Researcher: The target is a BP74 N-terminal domain-containing protein from Chitinophagaceae: MLKSFCVAFLLLLAFSCKKDNDPTPVHYRYYEVGMHRNSEEPGWKWQDTTFVVAVADSNTTLIAEINAQLQLPIAQRNKFVTGTLVAGDGGYNRNVSHRFKWHLKEDDWNLVQATIELSDGLPYTDVDVNNSYWMEKVKRFSPWSSYIKKEITP

The starting design is a 64-residue minibinder: MEINAKGNVPEDIKKKIIEKFEELIKQGEDIEIDTPDMRLYIDPKDDVALLELKNSEAIAEFLK

Predicted complex (target, then binder):
């Protein structure tokens, strides 16, 4: 029965970290997310003004909702971003020359109307500066002042 | 406990959402709902509780 052990051996190798072959769609649309300026927040840094999210072309429901928000004047856009934090900029999450230390998981973020007990925050001042706290404890980012700003091409 | 709600969600509706969410937490049971319109997780062991409501229909459904 030596061949049965070879199969078990191959299975152990397969467990070593094999998320790289995920069949996730490779064609993304990218959107700049704006942050509404609040006059009571004079400590905003320029890096806090926008960040970038990605959504697969196949996610027609979320894309339609994004397009519905884009049809509104910015002051009337009535949904904000919430999503699961992933380490690294994902190759797209930047504001001008600033590359964020995080991105939202492409298949696990949404536009929502209401949240309770998710951490509000700023993309640079909070999530970059306190990155290990956000990644290890908070794990989800729901910037209540956020809005879909425009589609971009990276 | 704080709720952020966009659009013209009346204050009495925000209060009802908070009250129902607090009641679910007090039940002390694990709850996992993850649909396109609602994410509700309550894990008493880890002191985790969150609620995400996509739209006014999800708000109405949650308050049923």
């Amino acid at each position: 029965m030596l061949k049965s052990f070879c199969v078990a051996f191959l299975l152990l190798l397969a467990f070593s970290c094999k998320k790289d072959n995920d069949p996730t769609p490779v064609h993304y649309r990218y959107y700049e997310v704006g942050m509404h300026r609040n006059s009571e927040e004079p400590g905003w840094k320029w890096q806090d003004t926008t960040f970038v999210v990605a959504v697969a072309d196949s996610n027609t429901t979320l894309i339609a909702e994004i397009n519905a928000q884009l049809q509104l004047p910015i002051a009337q856009r009535n949904k904000f971003v919430t999503g699961t934090l992933v380490a690294g900029d994902g190759g797209y999450n930047r504001n001008v020359s600033h590359r964020f230390k995080w991105h939202l998981k492409e298949d696990d973020w949404n536009l929502v109307q209401a949240t309770i007990e998710l951490s509000d925050g700023l993309p640079y001042t909070d999530v970059d500066v306190n990155n290990s706290y956000w990644m290890e404890k908070v794990k989800r980012f729901s910037p209540w002042s956020s809005y879909i700003k425009k589609e971009i091409t990276p | 406990m704080e709720i952020n709600a966009k659009g013209n969600v009346p204050e009495d509706i925000k209060k009802k959402i908070i009250e129902k969410f607090e009641e679910l937490i007090k039940q002390g049971e694990d709850i996992e709902i993850d649909t396109p319109d609602m994410r509700l997780y309550i894990d008493p062991k880890d002191d985790v509780a969150l609620l995400e409501l996509k739209n006014s229909e999800a708000i109405a459904e949650f308050l049923k």

How does it sit?

Modeller: All structures and binding outcomes here are computed, not measured. The binder's fourth strand pairs with the target's backbone, L51 with target I116 and L53 with target Q113 and A114. Binder E52 and K54 form salt bridges with target R140 and E65 respectively. On the binder's first strand, N4 and K6 lie against target W144, while F21, from its first helix, rests on target I116.

Researcher: What does N4E do in the first strand?

Modeller: Computed binding goes down. Glutamate lies against target W144 as asparagine does, and binder R39 gains a hydrogen bond to target T84, so the contacts don't explain the drop.

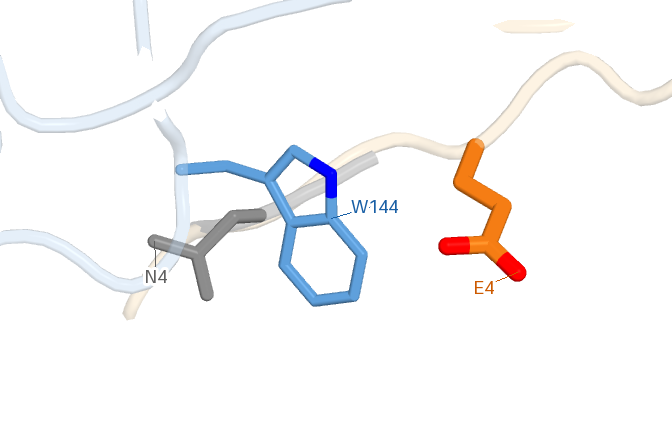
N4E beside target W144, with the old side chain gray, the new one orange and target residues blue. These views use one predicted model apiece and draw its polar contacts as dashes; some don't hold up in repeat predictions, and the text doesn't count them.

Researcher: And D34P, in the second strand?

Modeller: It is a poorer predicted binder. The aspartate has no lasting target contact, and the variant cannot be placed reliably. Proline lacks a backbone amide hydrogen, so it may disturb the binder's own sheet.

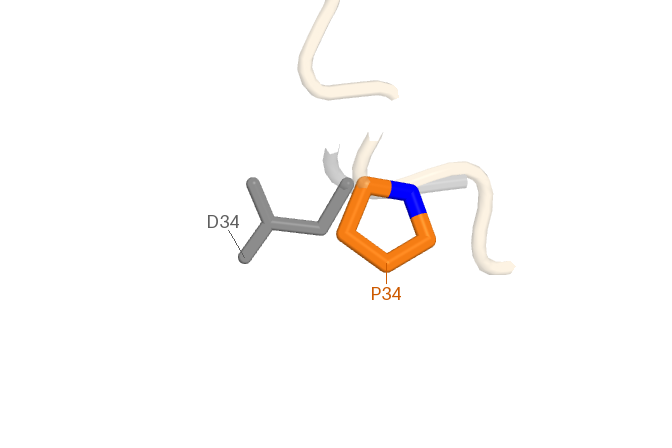
D34P, with no target residue near enough to draw.

Researcher: What about N55M, in the loop after the fourth strand?

Modeller: It is predicted to bind far worse. Asparagine only grazes target Q113, yet with methionine no dependable pose emerges. Perhaps this loop needs a short polar residue to hold its shape.

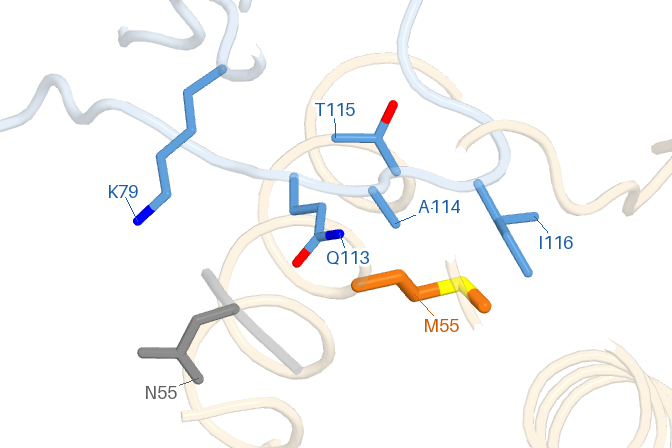
N55M with target K79 and Q113 through I116.

Researcher: How does N4K compare?

Modeller: Computed binding is about level, so the starting design remains the running best. Lysine also rests on target W144, which suggests that glutamate's trouble here is its negative charge rather than its length.

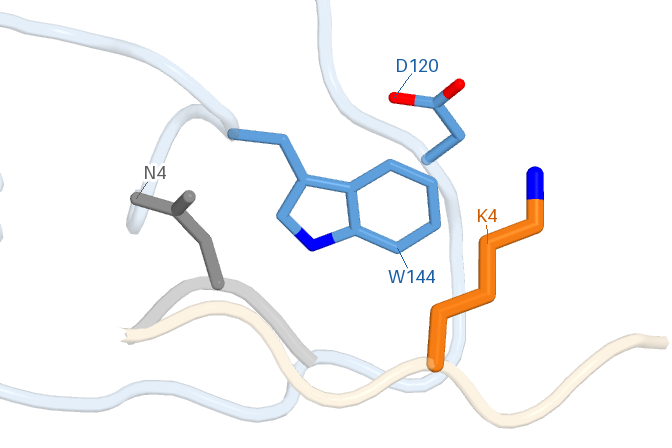
N4K near target D120 and W144.

Researcher: What happens with G7A, further along that strand?

Modeller: It is expected to be a far stronger binder and becomes the running best. Glycine only brushes target Q113, whereas alanine sits against target A114. The added methyl probably fills a small nonpolar gap and may also steady the strand.

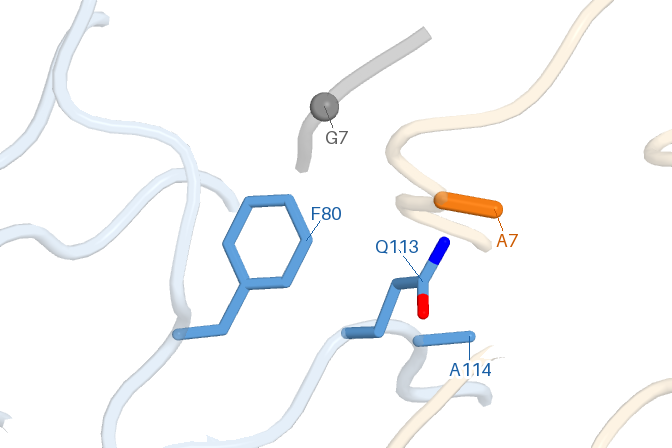
G7A among target F80, Q113 and A114.

Researcher: And R39D+L53M, in the third and fourth strands?

Modeller: The pair underperforms in silico. Position 39 trades a salt bridge with target D108 for one with target R140, removing a positive charge from beside that arginine. Methionine keeps leucine's backbone bonds and its contact with target A114. Nothing there clearly explains the loss, and neither edit can be blamed alone.

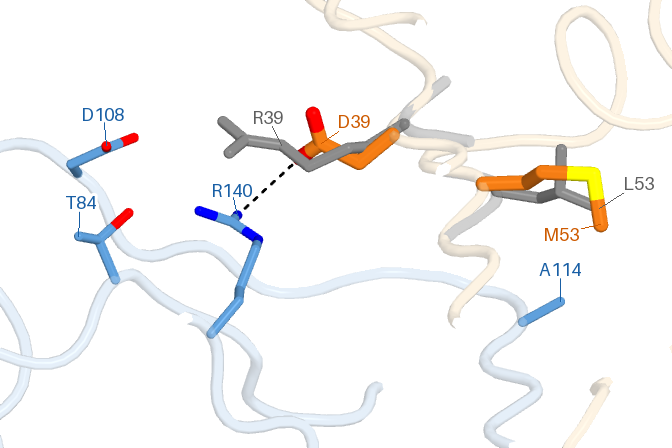
R39D+L53M with target T84, D108, A114 and R140.

Researcher: What about K54M+S56D, where the loop meets the second helix?

Modeller: Computed binding goes down sharply. Methionine still touches target N110 but loses lysine's salt bridge with target E65 and its hydrogen bonds to target N110, L111 and Q113. Aspartate adds a hydrogen bond to target Q113. Losing the lysine's network is the likelier cause, though the edits aren't separated.

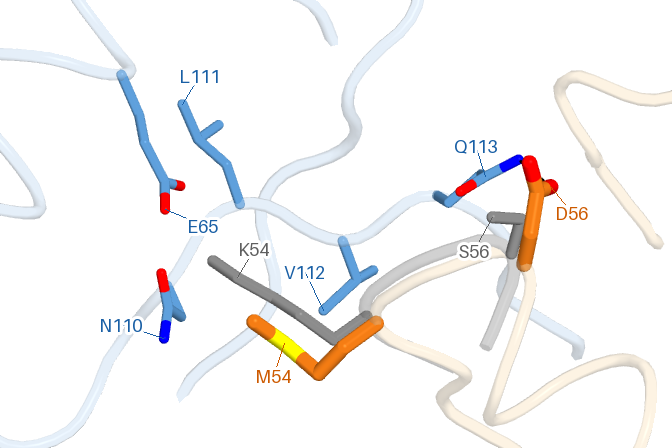
K54M+S56D with target E65 and N110 through Q113.

Researcher: How does R39K fare?

Modeller: It outperforms the running best in silico and is carried forward with G7A. Lysine gives up the salt bridge with target D108 and stays against target R140, despite their like charges. Binder Y41 now packs against that arginine in place of binder E52. This rearrangement may help, but the reason is unclear.

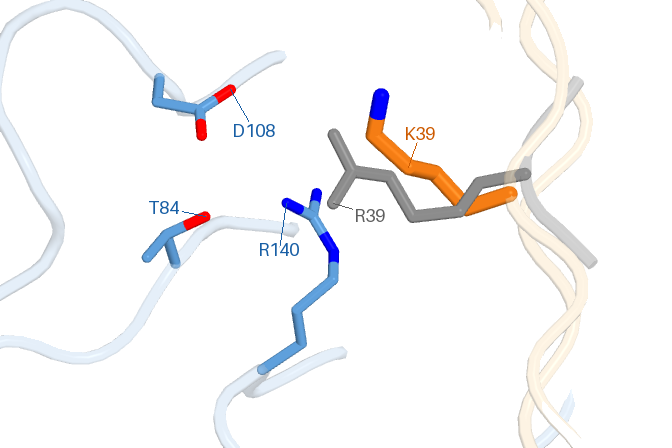
R39K near target T84, D108 and R140.

Researcher: And N55D, back in the loop?

Modeller: Predicted binding hardly moves, and the edit isn't kept. Aspartate skims target Q113 just as asparagine does. Their similar shapes fit the idea that this loop prefers a short polar side chain.

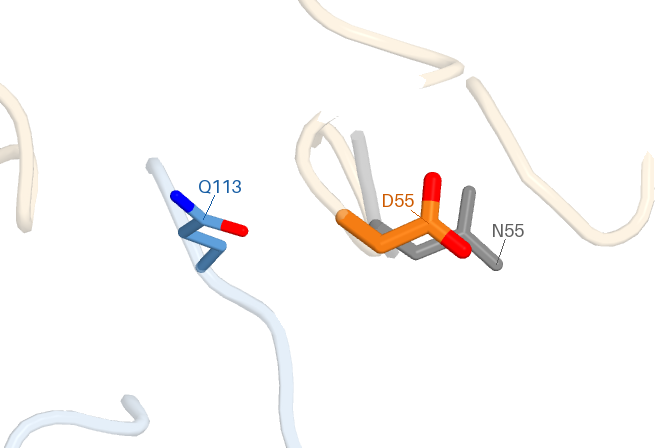
N55D beside target Q113.

Researcher: What does N8S do, just past the first strand?

Modeller: It performs about the same in silico, so asparagine stays. Both residues touch target N78 and bond to target Q113 through their backbone. Serine adds hydrogen bonds to the backbone of both, without evident benefit.

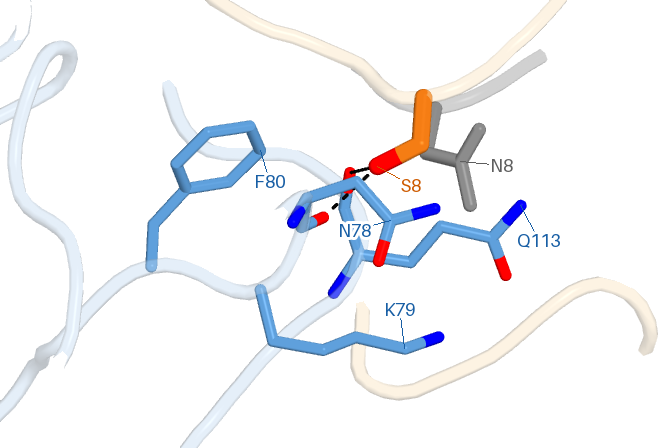
N8S with target N78, K79, F80 and Q113.

Researcher: And N8Y?

Modeller: That variant is expected to be a weaker binder. Tyrosine keeps asparagine's contacts, reaches target F80 and hydrogen-bonds to the backbone of target R77. Accommodating the ring may cost more than those contacts return.

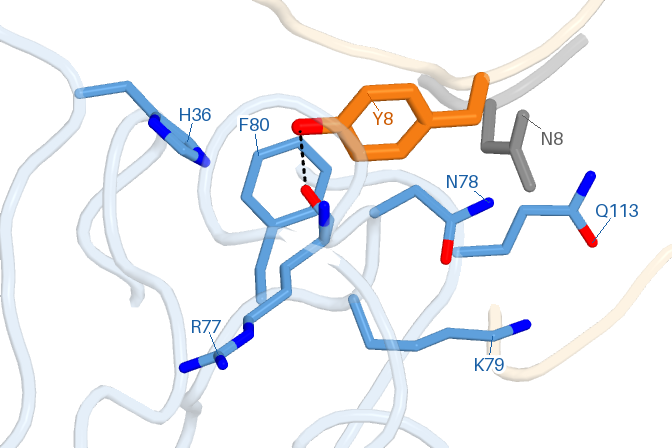
N8Y with target H36, R77 through F80, and Q113.

Researcher: What about E52R, in the fourth strand?

Modeller: It is a much poorer predicted binder. Glutamate hydrogen-bonds to target T82 and S142 and forms a salt bridge with target R140. Arginine loses these and puts a positive charge against target R140. Its new salt bridge with target E117 apparently cannot compensate.

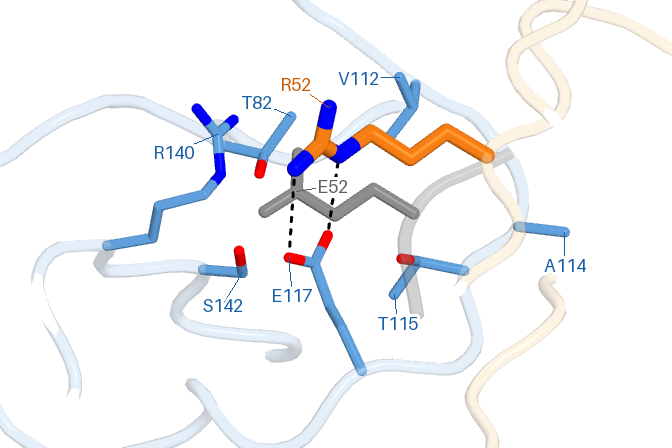
E52R among target residues including T82, T115, E117, R140 and S142.

Researcher: How about M1G+K39M, at the amino terminus and in the third strand?

Modeller: Computed binding is essentially unchanged, and neither edit is kept. Glycine loses the terminal methionine's contact with target L118, while M39 lies against target R140 without lysine's like charge. The effects could cancel, or both could be small.

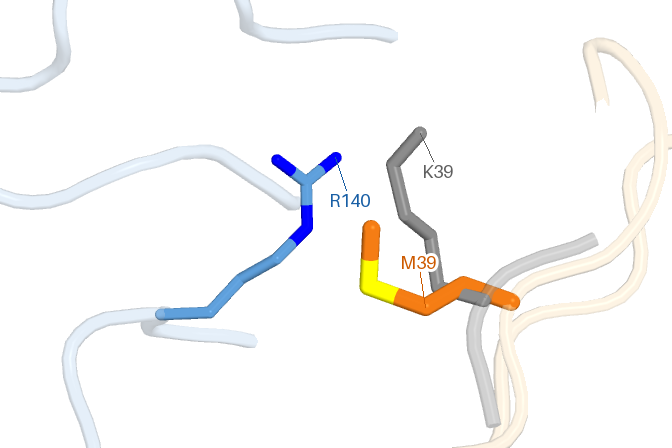
K39M beside target R140.

Researcher: And I17L+V48N, in the first helix and fourth strand?

Modeller: This variant is predicted to bind better and becomes the running best. Valine rests against target K137 and V138, whereas asparagine's amide hydrogen-bonds to their backbone. Position 17 makes only glancing contact either way. Binder K6 also gains a salt bridge with target E117, and binder N4 shifts from target W144 to target D120. The new polar bonds plausibly help, but neither edit is isolated.

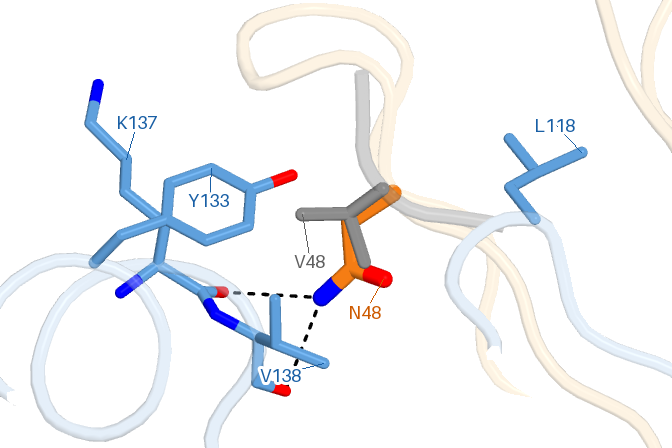
V48N with target L118, Y133, K137 and V138.

Researcher: What does F21Y do in that helix?

Modeller: It underperforms in silico. The ring stays on target I116 and also reaches target E117, but binder M1 and I3 lose contact with target L118. The added hydroxyl may fit poorly in this largely nonpolar area.

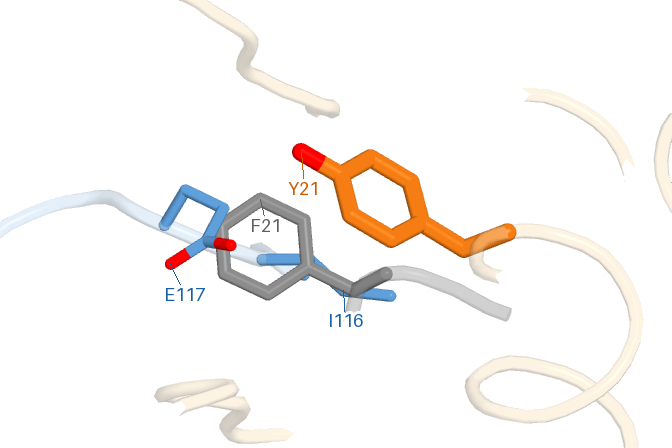
F21Y beside target I116 and E117.

Researcher: And A5H, in the first strand?

Modeller: It is predicted to bind worse. Histidine sits on target I116 as alanine does, and binder K6 gains contact with target S145. No lost contact explains the result, though the larger, more polar ring may crowd the site.

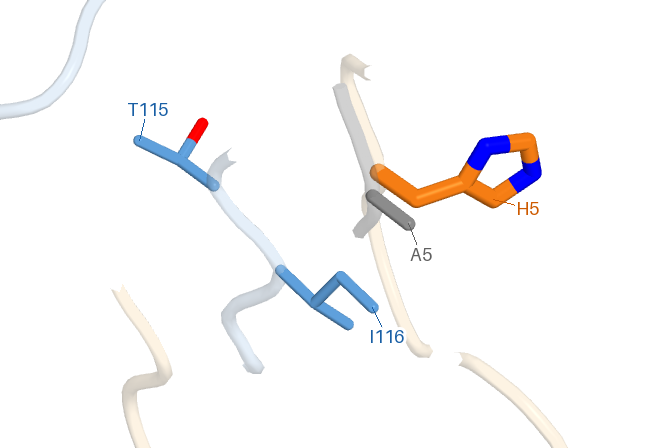
A5H beside target T115 and I116.

Researcher: Which design comes out best overall?

Modeller: The one carrying G7A+I17L+R39K+V48N, which has a confidently modelled interface and is expected to be a far stronger binder than the start: MEINAKANVPEDIKKKLIEKFEELIKQGEDIEIDTPDMKLYIDPKDDNALLELKNSEAIAEFLK

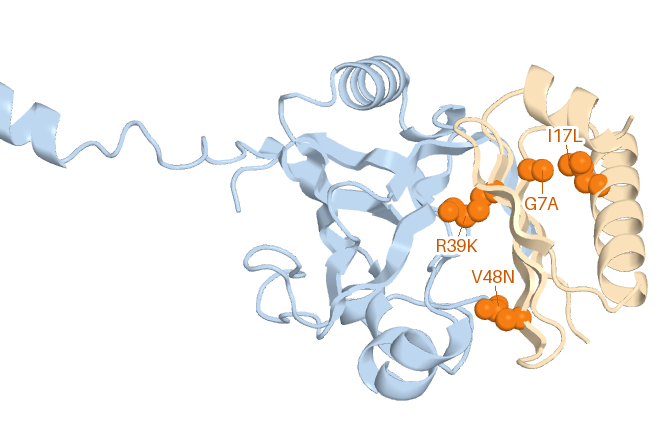
The final complex, with the target pale blue, the binder pale orange and side chains that differ from the start as orange spheres.

Researcher: What does this target want from a binder?

Modeller: The predictions favor backbone pairing of the binder's first and fourth strands along target Q113 through L118. Nonpolar side chains cover that stretch: a small alanine at binder position 7 against target A114, and binder A5, F21 and L51 around target I116.

Around this core, they favor an acid at binder position 52 facing target R140, and lysine at 54 reaching target E65. Binder K6 also contacts target F80 and W144 and pairs with target E117 and D120. Lysine is preferred to arginine at binder position 39, and asparagine at 48 is favored together with leucine at 17.

In the binder, the predictions argue against reversing the charge at 52, large rings at 5 or 8, tyrosine at 21, glutamate at 4, proline at 34 and methionine at 55. Those last two positions hardly meet the target, so preserving the binder's own shape probably matters too.